# Fitting a nanobody to a DUF4440 domain

A phenylalanine in a surface loop marks this site on the DUF4440 domain-containing protein from Anaerostipes. Beside it lie a tryptophan, several strands and a short helix. Every structure and binding verdict below came from computation, and none from experiment.

Target sequence: MSDKDKIRNRYIQMYQTKEEFIQAVQNGTLNYDSVRHRSIDVRLHENEAELTGKSLVHASVFGGRWNTWRLQINCSLKKENNIWMITSAKASTF

Starting nanobody: DVQLQASGGGSVQAGGSLRLSCVASQNIRDLLAMGWYRQVPGSQRERVALIIGDYTEYAGSVEGRFTISRDNAKNSIYLQMNNLKPEDSAVYYCRAGSDGNYWGQGTQVTVSS

A model of the two together, with the target as the first chain:
Amino acid sequence: MSDKDKIRNRYIQMYQTKEEFIQAVQNGTLNYDSVRHRSIDVRLHENEAELTGKSLVHASVFGGRWNTWRLQINCSLKKENNIWMITSAKASTF
Amino acid sequence: DVQLQASGGGSVQAGGSLRLSCVASQNIRDLLAMGWYRQVPGSQRERVALIIGDYTEYAGSVEGRFTISRDNAKNSIYLQMNNLKPEDSAVYYCRAGSDGNYWGQGTQVTVSS
């Protein structure tokens, strides 16, 4: 499995397991019940990576009406102890 | 961290107008959502308006009178408040969401009858 594939899988796992980052975003910003990934682009440089994920997310933002949003997540990752770890993630629309 | 600085509050008579501004320390194109909230002493903050990309949404009590807008070049959102009523008196806060929830300092709006 390539480093890019490992990074993509880590990102998908973040949505599926609702890891602490996504839970912190959900804590008053985003509540979602479904995700459909459209693209996951990875730029890799040595032990660092940047990821741009674009997805259709059915969600309520700031407690507003539920809609399907075009959500973009920009992640930074570092490889430490042979494991890719997300070091930052920011949400926006596309 | 996103830092938010709200301004533009003041005193106005009923029927008057005010425009609030909120400046962000980061490029607001990179923020998922921004909005305005207000709080009267002894109550919870209530959402007044939100903006997500081009989508806007308002509390029923202000719809038709208030307009949220954004200026990406100035890293700012605005709240244009027209036909102000005494019940609009509150401390107004701006909010942003991206990798967390960020709040500005409040700006007082006082509407006298």
């Amino acid at each position: 499995m390539s480093d890019k594939d490992k990074i993509r899988n880590r990102y998908i796992q973040m949505y599926q397991t609702k890891e602490e980052f996504i839970q912190a975003v959900q804590n008053g910003t985003l509540n979602y019940d479904s995700v459909r990934h459209r693209s996951i682009d990875v730029r890799l440089h040595e032990n660092e990576a940047e990821l741009t994920g674009k997805s259709l997310v059915h969600a309520s933002v700031f407690g507003g009406r539920w809609n399907t949003w075009r959500l973009q997540i920009n992640c930074s990752l570092k490889k430490e102890n042979n494991i890719w770890m997300i070091t930052s993630a920011k949400a926006s629309t596309f | 961290d996103v830092q938010l600085q709200a301004s533009g509050g003041g005193s106005v008579q009923a029927g008057g107008s005010l425009r609030l501004s909120c400046v962000a320390s980061q490029n607001i194109r990179d923020l998922l959502a921004m909005g305005w909230y207000r709080q009267v002493p002894g109550s919870q903050r209530e959402r007044v308006a939100l903006i997500i990309g081009d989508y806007t949404e308002y509390a029923g009590s202000v719809e038709g009178r208030f307009t949220i807008s954004r200026d990406n070049a100035k890293n700012s959102i605005y709240l244009q408040m027209n036909n102000l009523k005494p019940e609009d008196s509150a401390v107004y806060y701006c909010r942003a969401g991206s990798d967390g929830n960020y709040w500005g300092q409040g700006t007082q709006v006082t509407v006298s009858s």

Numbering runs sequentially along each chain, without an antibody scheme. Initially, the binder's Ala33, Leu50 and Arg95 surrounded that phenylalanine, target Phe62, while its Ile52 and Tyr55 met target Trp69. Each candidate was made from, and compared with, the best design so far, called the baseline. Edited residues always belong to the binder.

## 1. D99F

Asp99, in CDR3, lay against target Lys90. I'd call D99F a predicted winner for binding, and it entered the baseline.

The ring reached target Glu20, Phe21, Ile73 and Ala89 as well as Lys90, which gained a salt bridge to binder Asp30. This largely nonpolar patch probably suited a hydrophobic side chain better than a carboxylate.

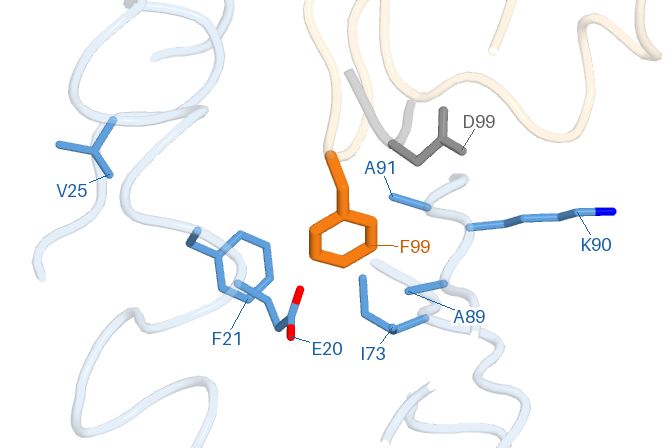
D99F beside target Phe21, Ile73, Ala89 and Lys90, with the old side chain gray, the new one orange and target residues blue. These views use one predicted model apiece and draw its polar contacts as dashes; the description keeps to bonds found in a majority of the models.

## 2. Y55L and A96V

Tyr55, in CDR2, rested on target Trp69, and Ala96, in CDR3, grazed target Phe62. With both introduced, the computed verdict was severe impairment.

The replacements kept those partners, but binder Asp30 and Phe99 lost some packing. Leucine may have been a poor substitute for a ring against tryptophan, although valine could share the blame.

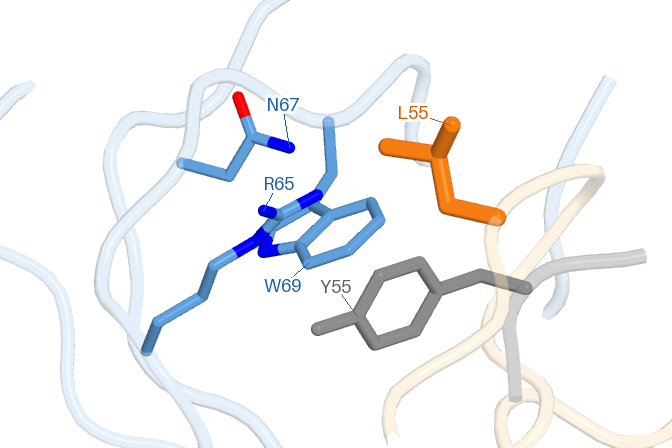
Y55L near target Arg65, Asn67 and Trp69.

## 3. G53T, R95I and F99I

Gly53, in CDR2, skimmed target Thr93. Arg95, in CDR3, touched target Phe62 and hydrogen-bonded to Thr29 and the Asn27 backbone, while Phe99 covered the patch around target Phe21. With these edits, predicted affinity fell sharply.

Thr53 gained a hydrogen bond to target Thr93, but Ile95 kept only Phe62, and Ile99 only Ala89 and Lys90. Losing arginine's hydrogen bonds was one plausible cost.

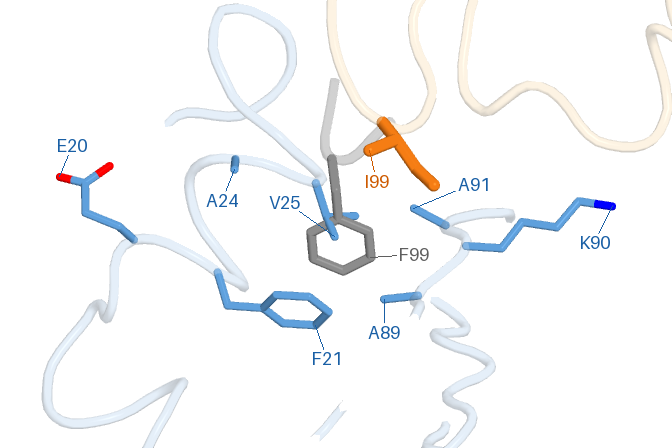
F99I near target Phe21, Ala89 and Lys90.

## 4. L31F, M34V and N101S

In CDR1, Leu31 brushed target Ala91 and Met34 brushed Phe62. Asn101, in CDR3, leaned on target Asn27. Following these edits, the binder was predicted to bind less tightly.

Ser101 met target Phe62 instead. Binder Leu32 and Arg47 lost hydrogen bonds to the backbones of target Ala91 and Phe62, respectively, although binder Tyr37 picked up the latter. The binder may have shifted in its seat.

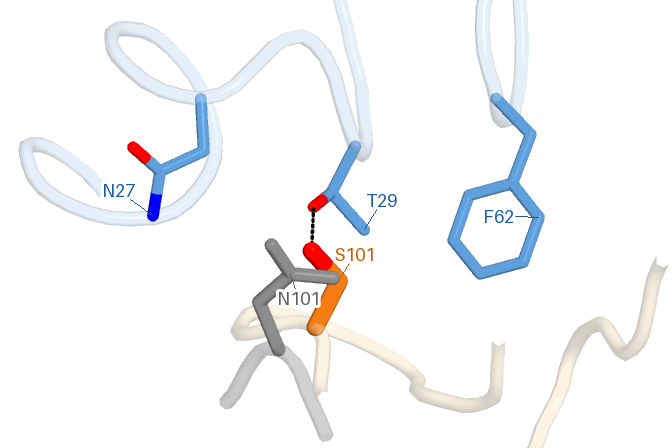
N101S near target Asn27, Thr29 and Phe62.

## 5. R95L, S98H and F99Y

Arg95 bonded to target Asn27 and Thr29, Ser98 in CDR3 bonded to the target Ala91 backbone, and Phe99 lay on target Phe21. Computed against the baseline, the outcome was strongly negative for binding.

No reliable pose emerged. Leucine could not supply arginine's side-chain hydrogen bonds, but any of the edits might have been responsible.

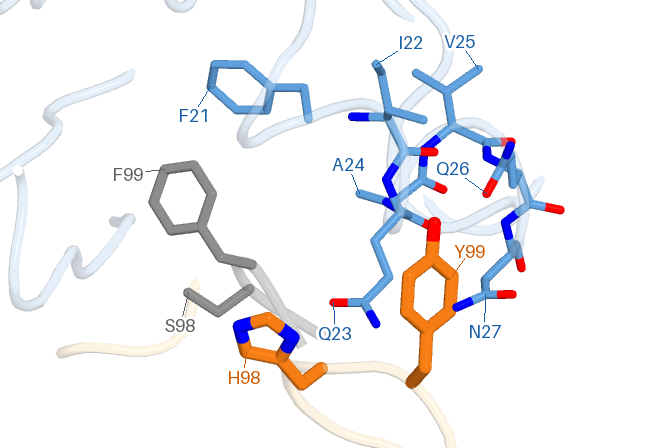
F99Y and S98H overlaid on the earlier design's pose, near target Phe21, Ala24 and Val25.

## 6. I52S and S98I

Ile52, in CDR2, sat against target Val61 and Trp69, and Ser98 bonded to target Ala91. I'd call this pair a heavy loser for predicted binding.

The binder could not be placed with confidence. The edits may have removed useful hydrophobic packing at 52 and crowded the target strand at 98.

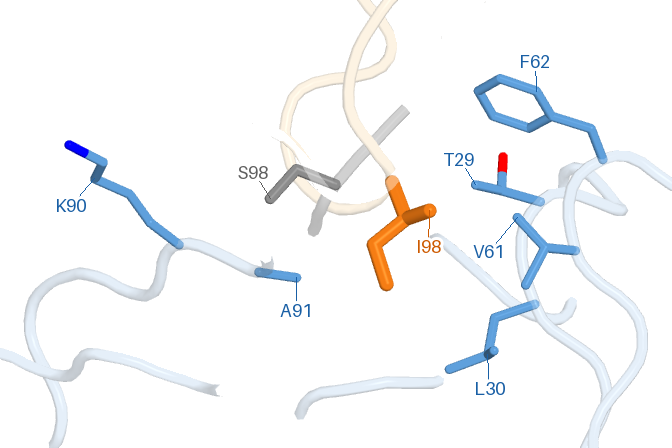
S98I near target Val61, Phe62, Lys90 and Ala91.

## 7. L31F

Leu31 had only glancing contact with target Ala91. With L31F introduced alone, the computed verdict was essentially no change, and the baseline stood.

The ring merely skimmed target Ala91 and Ser92. This suggested a tolerant edge position, and pointed to M34V or N101S as the trouble in candidate 4.

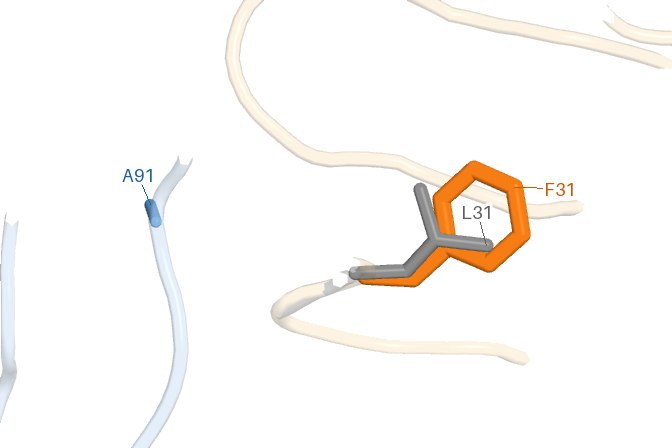
L31F beside target Ala91.

## 8. G35L and S98R

Gly35, in CDR1, just reached target Phe62, and Ser98 bonded to the target Ala91 backbone. With these edits, predicted affinity dropped steeply.

The complex had no trustworthy pose. Both replacements added considerable bulk, perhaps where there was little room.

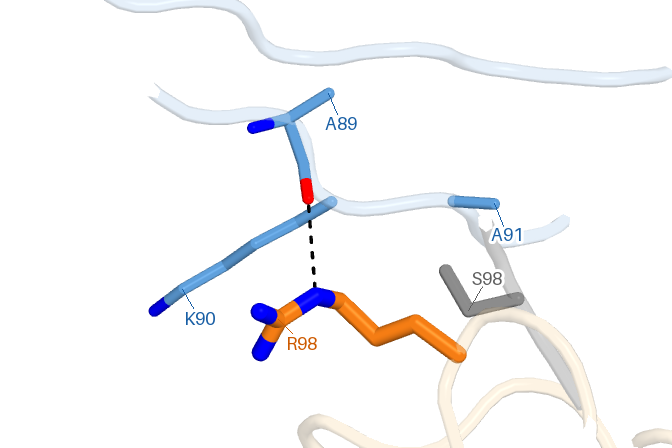
S98R near target Ala89, Lys90 and Ala91.

## 9. I52V, G97A and F99V

Ile52 contacted target Val61 and Trp69, Gly97 in CDR3 grazed target Thr29 and Phe62, and Phe99 spanned the Phe21 patch. Following these edits, the binder was expected to bind more tightly, and all three joined the baseline.

Val52 kept its partners, Ala97 pressed on target Thr29 and Phe62, and Val99 retained Ala89 and Lys90. Alanine's methyl may have filled a gap, though no edit was isolated. A ring at 99 was evidently dispensable here.

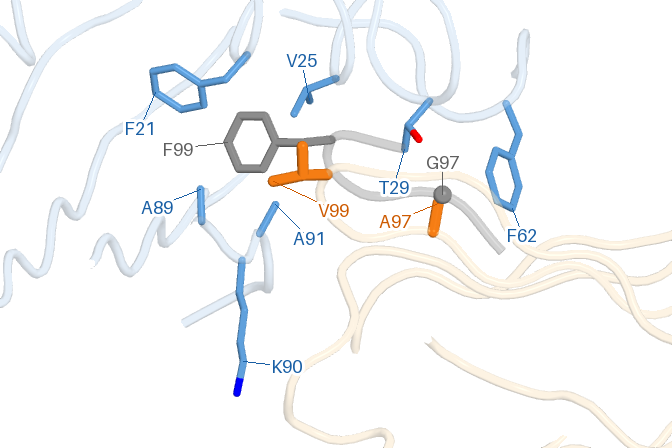
F99V and G97A near target Thr29, Phe62, Ala89 and Lys90.

## 10. R29H and L32I

In CDR1, Arg29 brushed target Ser92. Leu32 lay on target Leu71, Ala91 and Ser92, with a backbone-to-backbone hydrogen bond to Ala91. The computed result against the baseline was strongly negative for binding.

His29 stayed peripheral, while Ile32 lost target Ser92 and the backbone bond. Branching close to the main chain may have disturbed that pairing.

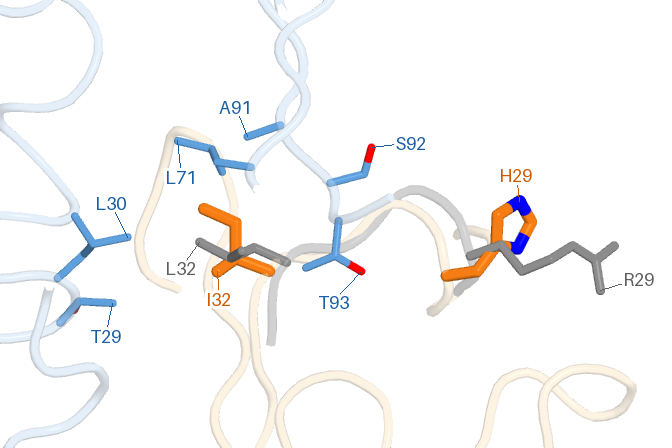
L32I and R29H near target Leu71, Ala91, Ser92 and Thr93.

## 11. G35S, Y55A and R95K

Gly35 skimmed target Phe62, Arg95 rested on it, and Tyr55 met target Trp69. I'd call this combination a decisive loser for predicted binding.

Its placement was uncertain. Alanine removed the ring and lysine lacked arginine's flat guanidinium, either of which could have mattered.

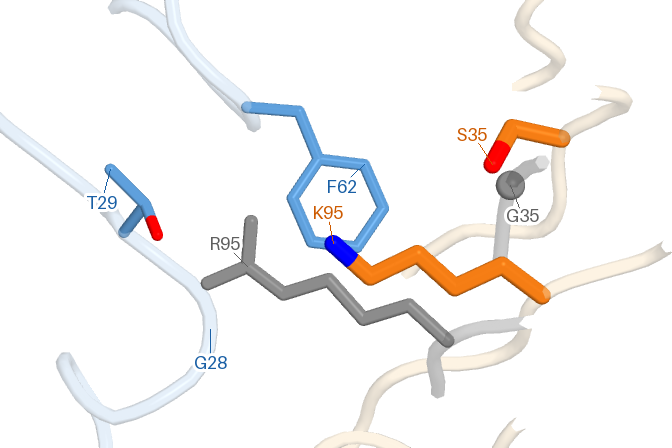
R95K and G35S near target Gly28, Thr29 and Phe62.

## 12. L31S and Y55R

Leu31 lightly touched target Ala91, Ser92 and Thr93, and Tyr55 lay against target Trp69. Once these edits were introduced, the computed verdict was major impairment.

No dependable pose was found. Arg55 would have brought positive charge near target Arg65, although the loss of the ring, or L31S, might also explain it.

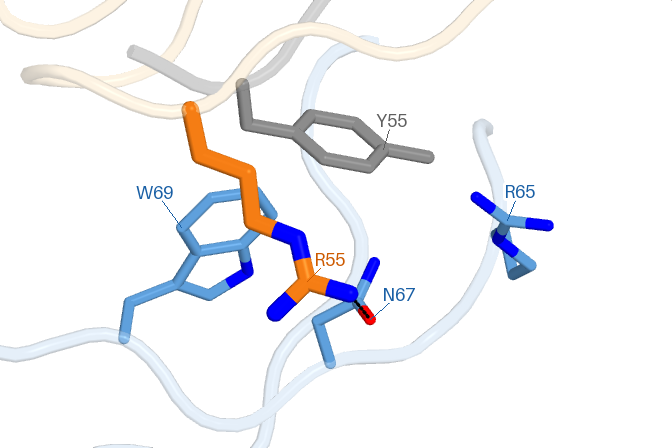
Y55R near target Arg65, Asn67 and Trp69.

## 13. V52M

Val52 sat against target Val61 and Trp69. With V52M, predicted affinity fell a long way.

Methionine kept both and reached target Thr93, but hydrogen bonds from binder Arg47 to the target Gly63 backbone, and from binder Asn101 to target Thr29, disappeared. The longer side chain probably nudged the binder out of position.

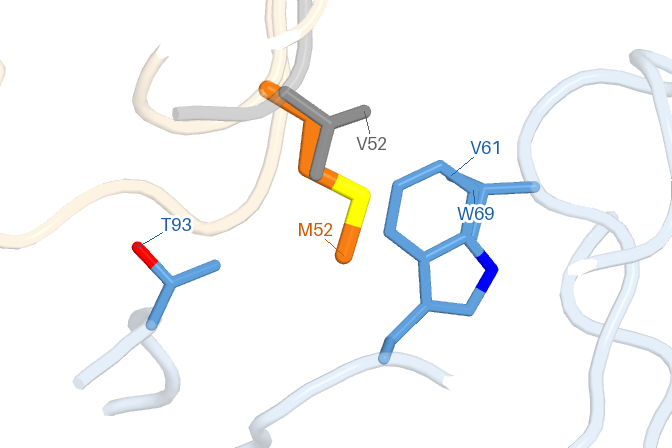
V52M near target Val61, Trp69 and Thr93.

## 14. A33L, A97V and G100D

Ala33, in CDR1, and Ala97 both met target Phe62, with Ala97 also on Thr29. Gly100, in CDR3, had no consistent partner. Following these edits, the binder was predicted to bind far less tightly.

The modelled placement was unreliable. Larger side chains may have crowded target Phe62, or replacing glycine may have strained CDR3.

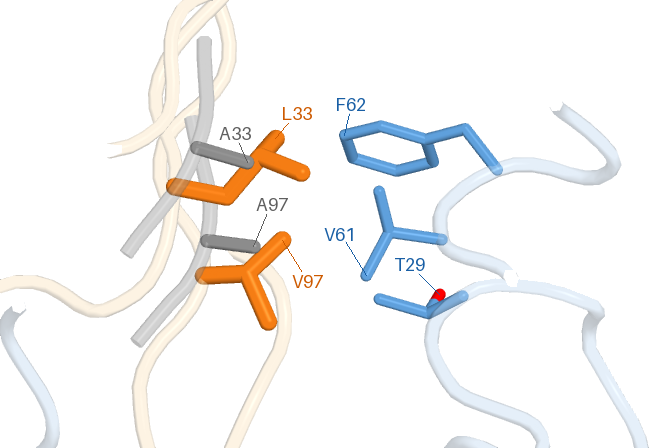
A97V and A33L near target Thr29, Val61 and Phe62.

## 15. L31F and L32F

Leu31 skimmed the target strand from Ala91 to Thr93, while Leu32 lay on target Leu71, Ala91 and Ser92. Computed against the baseline, the outcome was positive for binding, and both edits were carried forward.

Phe31 remained marginal. Phe32 kept leucine's partners and backbone bond, and added target Leu30, Val61, Trp69 and Thr93. Since L31F had been neutral on an earlier baseline, better filling of this hydrophobic hollow was the likelier cause.

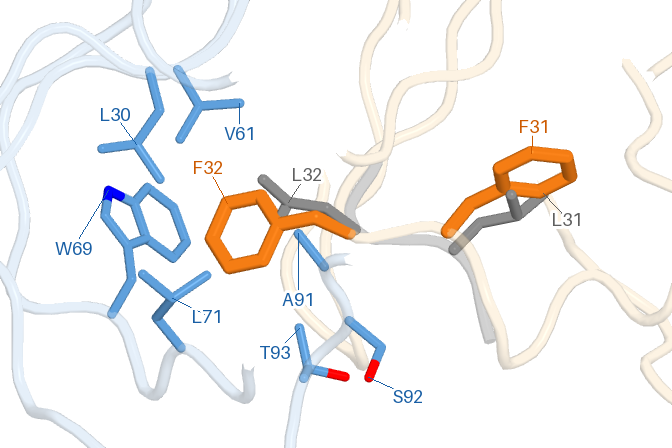
L32F and L31F near target Leu30, Val61, Trp69, Leu71 and Ala91.

## 16. G53S, Y55P and R95S

Gly53 grazed target Thr93, Tyr55 met target Trp69, and Arg95 touched target Phe62 while bonding to the Gly28 backbone. I'd call these edits, together, a large predicted loss for binding.

No convincing pose resulted. Serine probably lacked arginine's reach, and proline may have distorted CDR2.

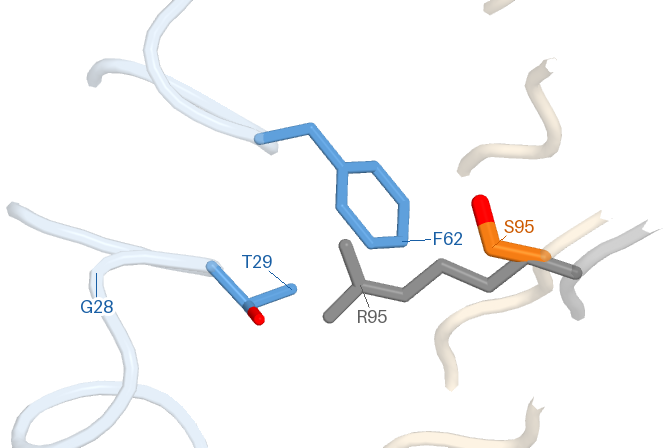
R95S near target Gly28, Thr29 and Phe62.

## 17. F32I, R95N and N101R

Phe32 filled the hollow by target Leu71. Arg95 bonded to the target Gly28 backbone, and Asn101 to target Thr29 and the Asn27 backbone. With all three edits introduced, the computed verdict was drastic impairment.

The binder had no well-defined placement, possibly because hydrophobic filling and loop hydrogen bonds were disturbed together.

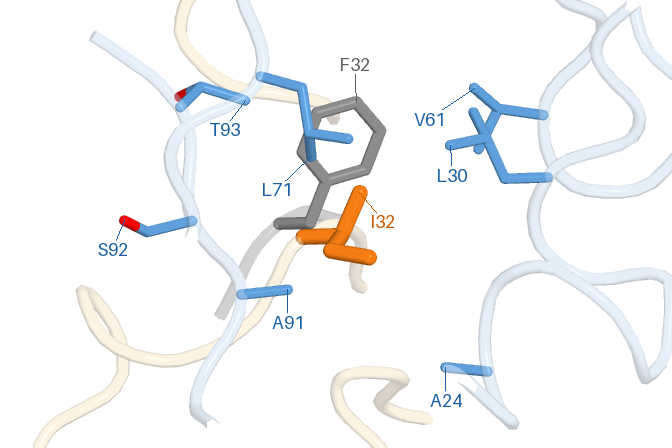
F32I near target Leu30, Val61, Leu71 and Ala91.

## 18. V52F, S98E and V99M

Val52 met target Val61 and Trp69, Ser98 bonded to target Ala91, and Val99 touched target Phe21, Val25, Ala89 and Lys90. With these edits, predicted affinity plunged.

No credible pose emerged. Excess bulk at 52 would agree with V52M, but the other edits could have contributed.

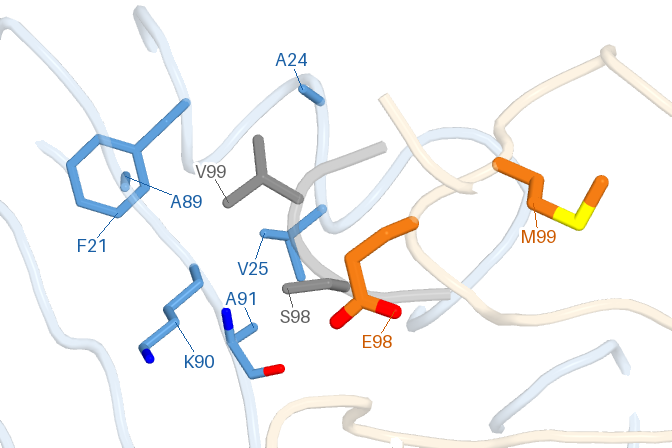
V99M and S98E overlaid on the earlier design's pose, near target Phe21, Val25, Lys90 and Ala91.

## What the target wants

The best design was candidate 15, carrying L31F, L32F, I52V, G97A and D99V relative to the start. Its interface was modelled with confidence, and its predicted binding was far better than the starting nanobody's.

Best design: DVQLQASGGGSVQAGGSLRLSCVASQNIRDFFAMGWYRQVPGSQRERVALIVGDYTEYAGSVEGRFTISRDNAKNSIYLQMNNLKPEDSAVYYCRAASVGNYWGQGTQVTVSS

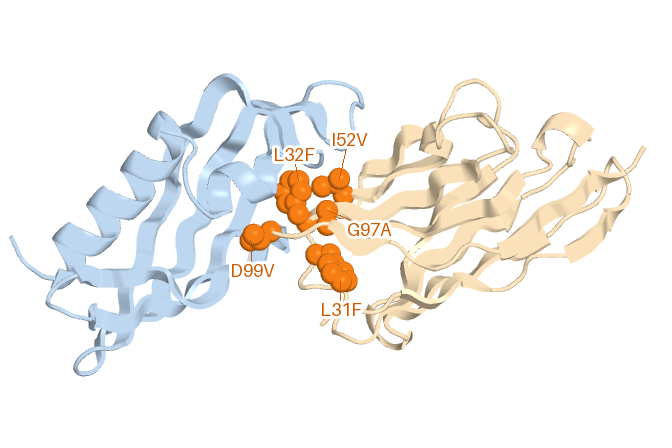
The whole final complex, with the target pale blue, the binder pale orange and side chains that differ from the start as orange spheres.

The predictions favored hydrophobic side chains sized to their space. Binder position 32 suited phenylalanine, filling the hollow by target Leu30, Val61 and Leu71 while bonding to the Ala91 backbone. Position 52 suited valine or isoleucine against target Val61 and Trp69, and position 99 suited valine or phenylalanine near target Phe21 and Ala89. The best design had small alanines at 33 and 97, flanking target Phe62, and Tyr55 on target Trp69.

Polar contacts framed this core. Binder Arg47 and Glu57 bonded to the target backbone from Phe62 to Arg65, and binder Arg95 and Asn101 to the target loop from Asn27 to Thr29. Binder Ser98 bonded to target Ala91, and binder Asp30 paired with target Lys90.

The predictions argued most directly against a long side chain at 52. They also disfavored isoleucine at 32, bulk beyond alanine around target Phe62, and replacing binder Tyr55, Arg95 or Ser98, although those changes were only ever tested alongside others.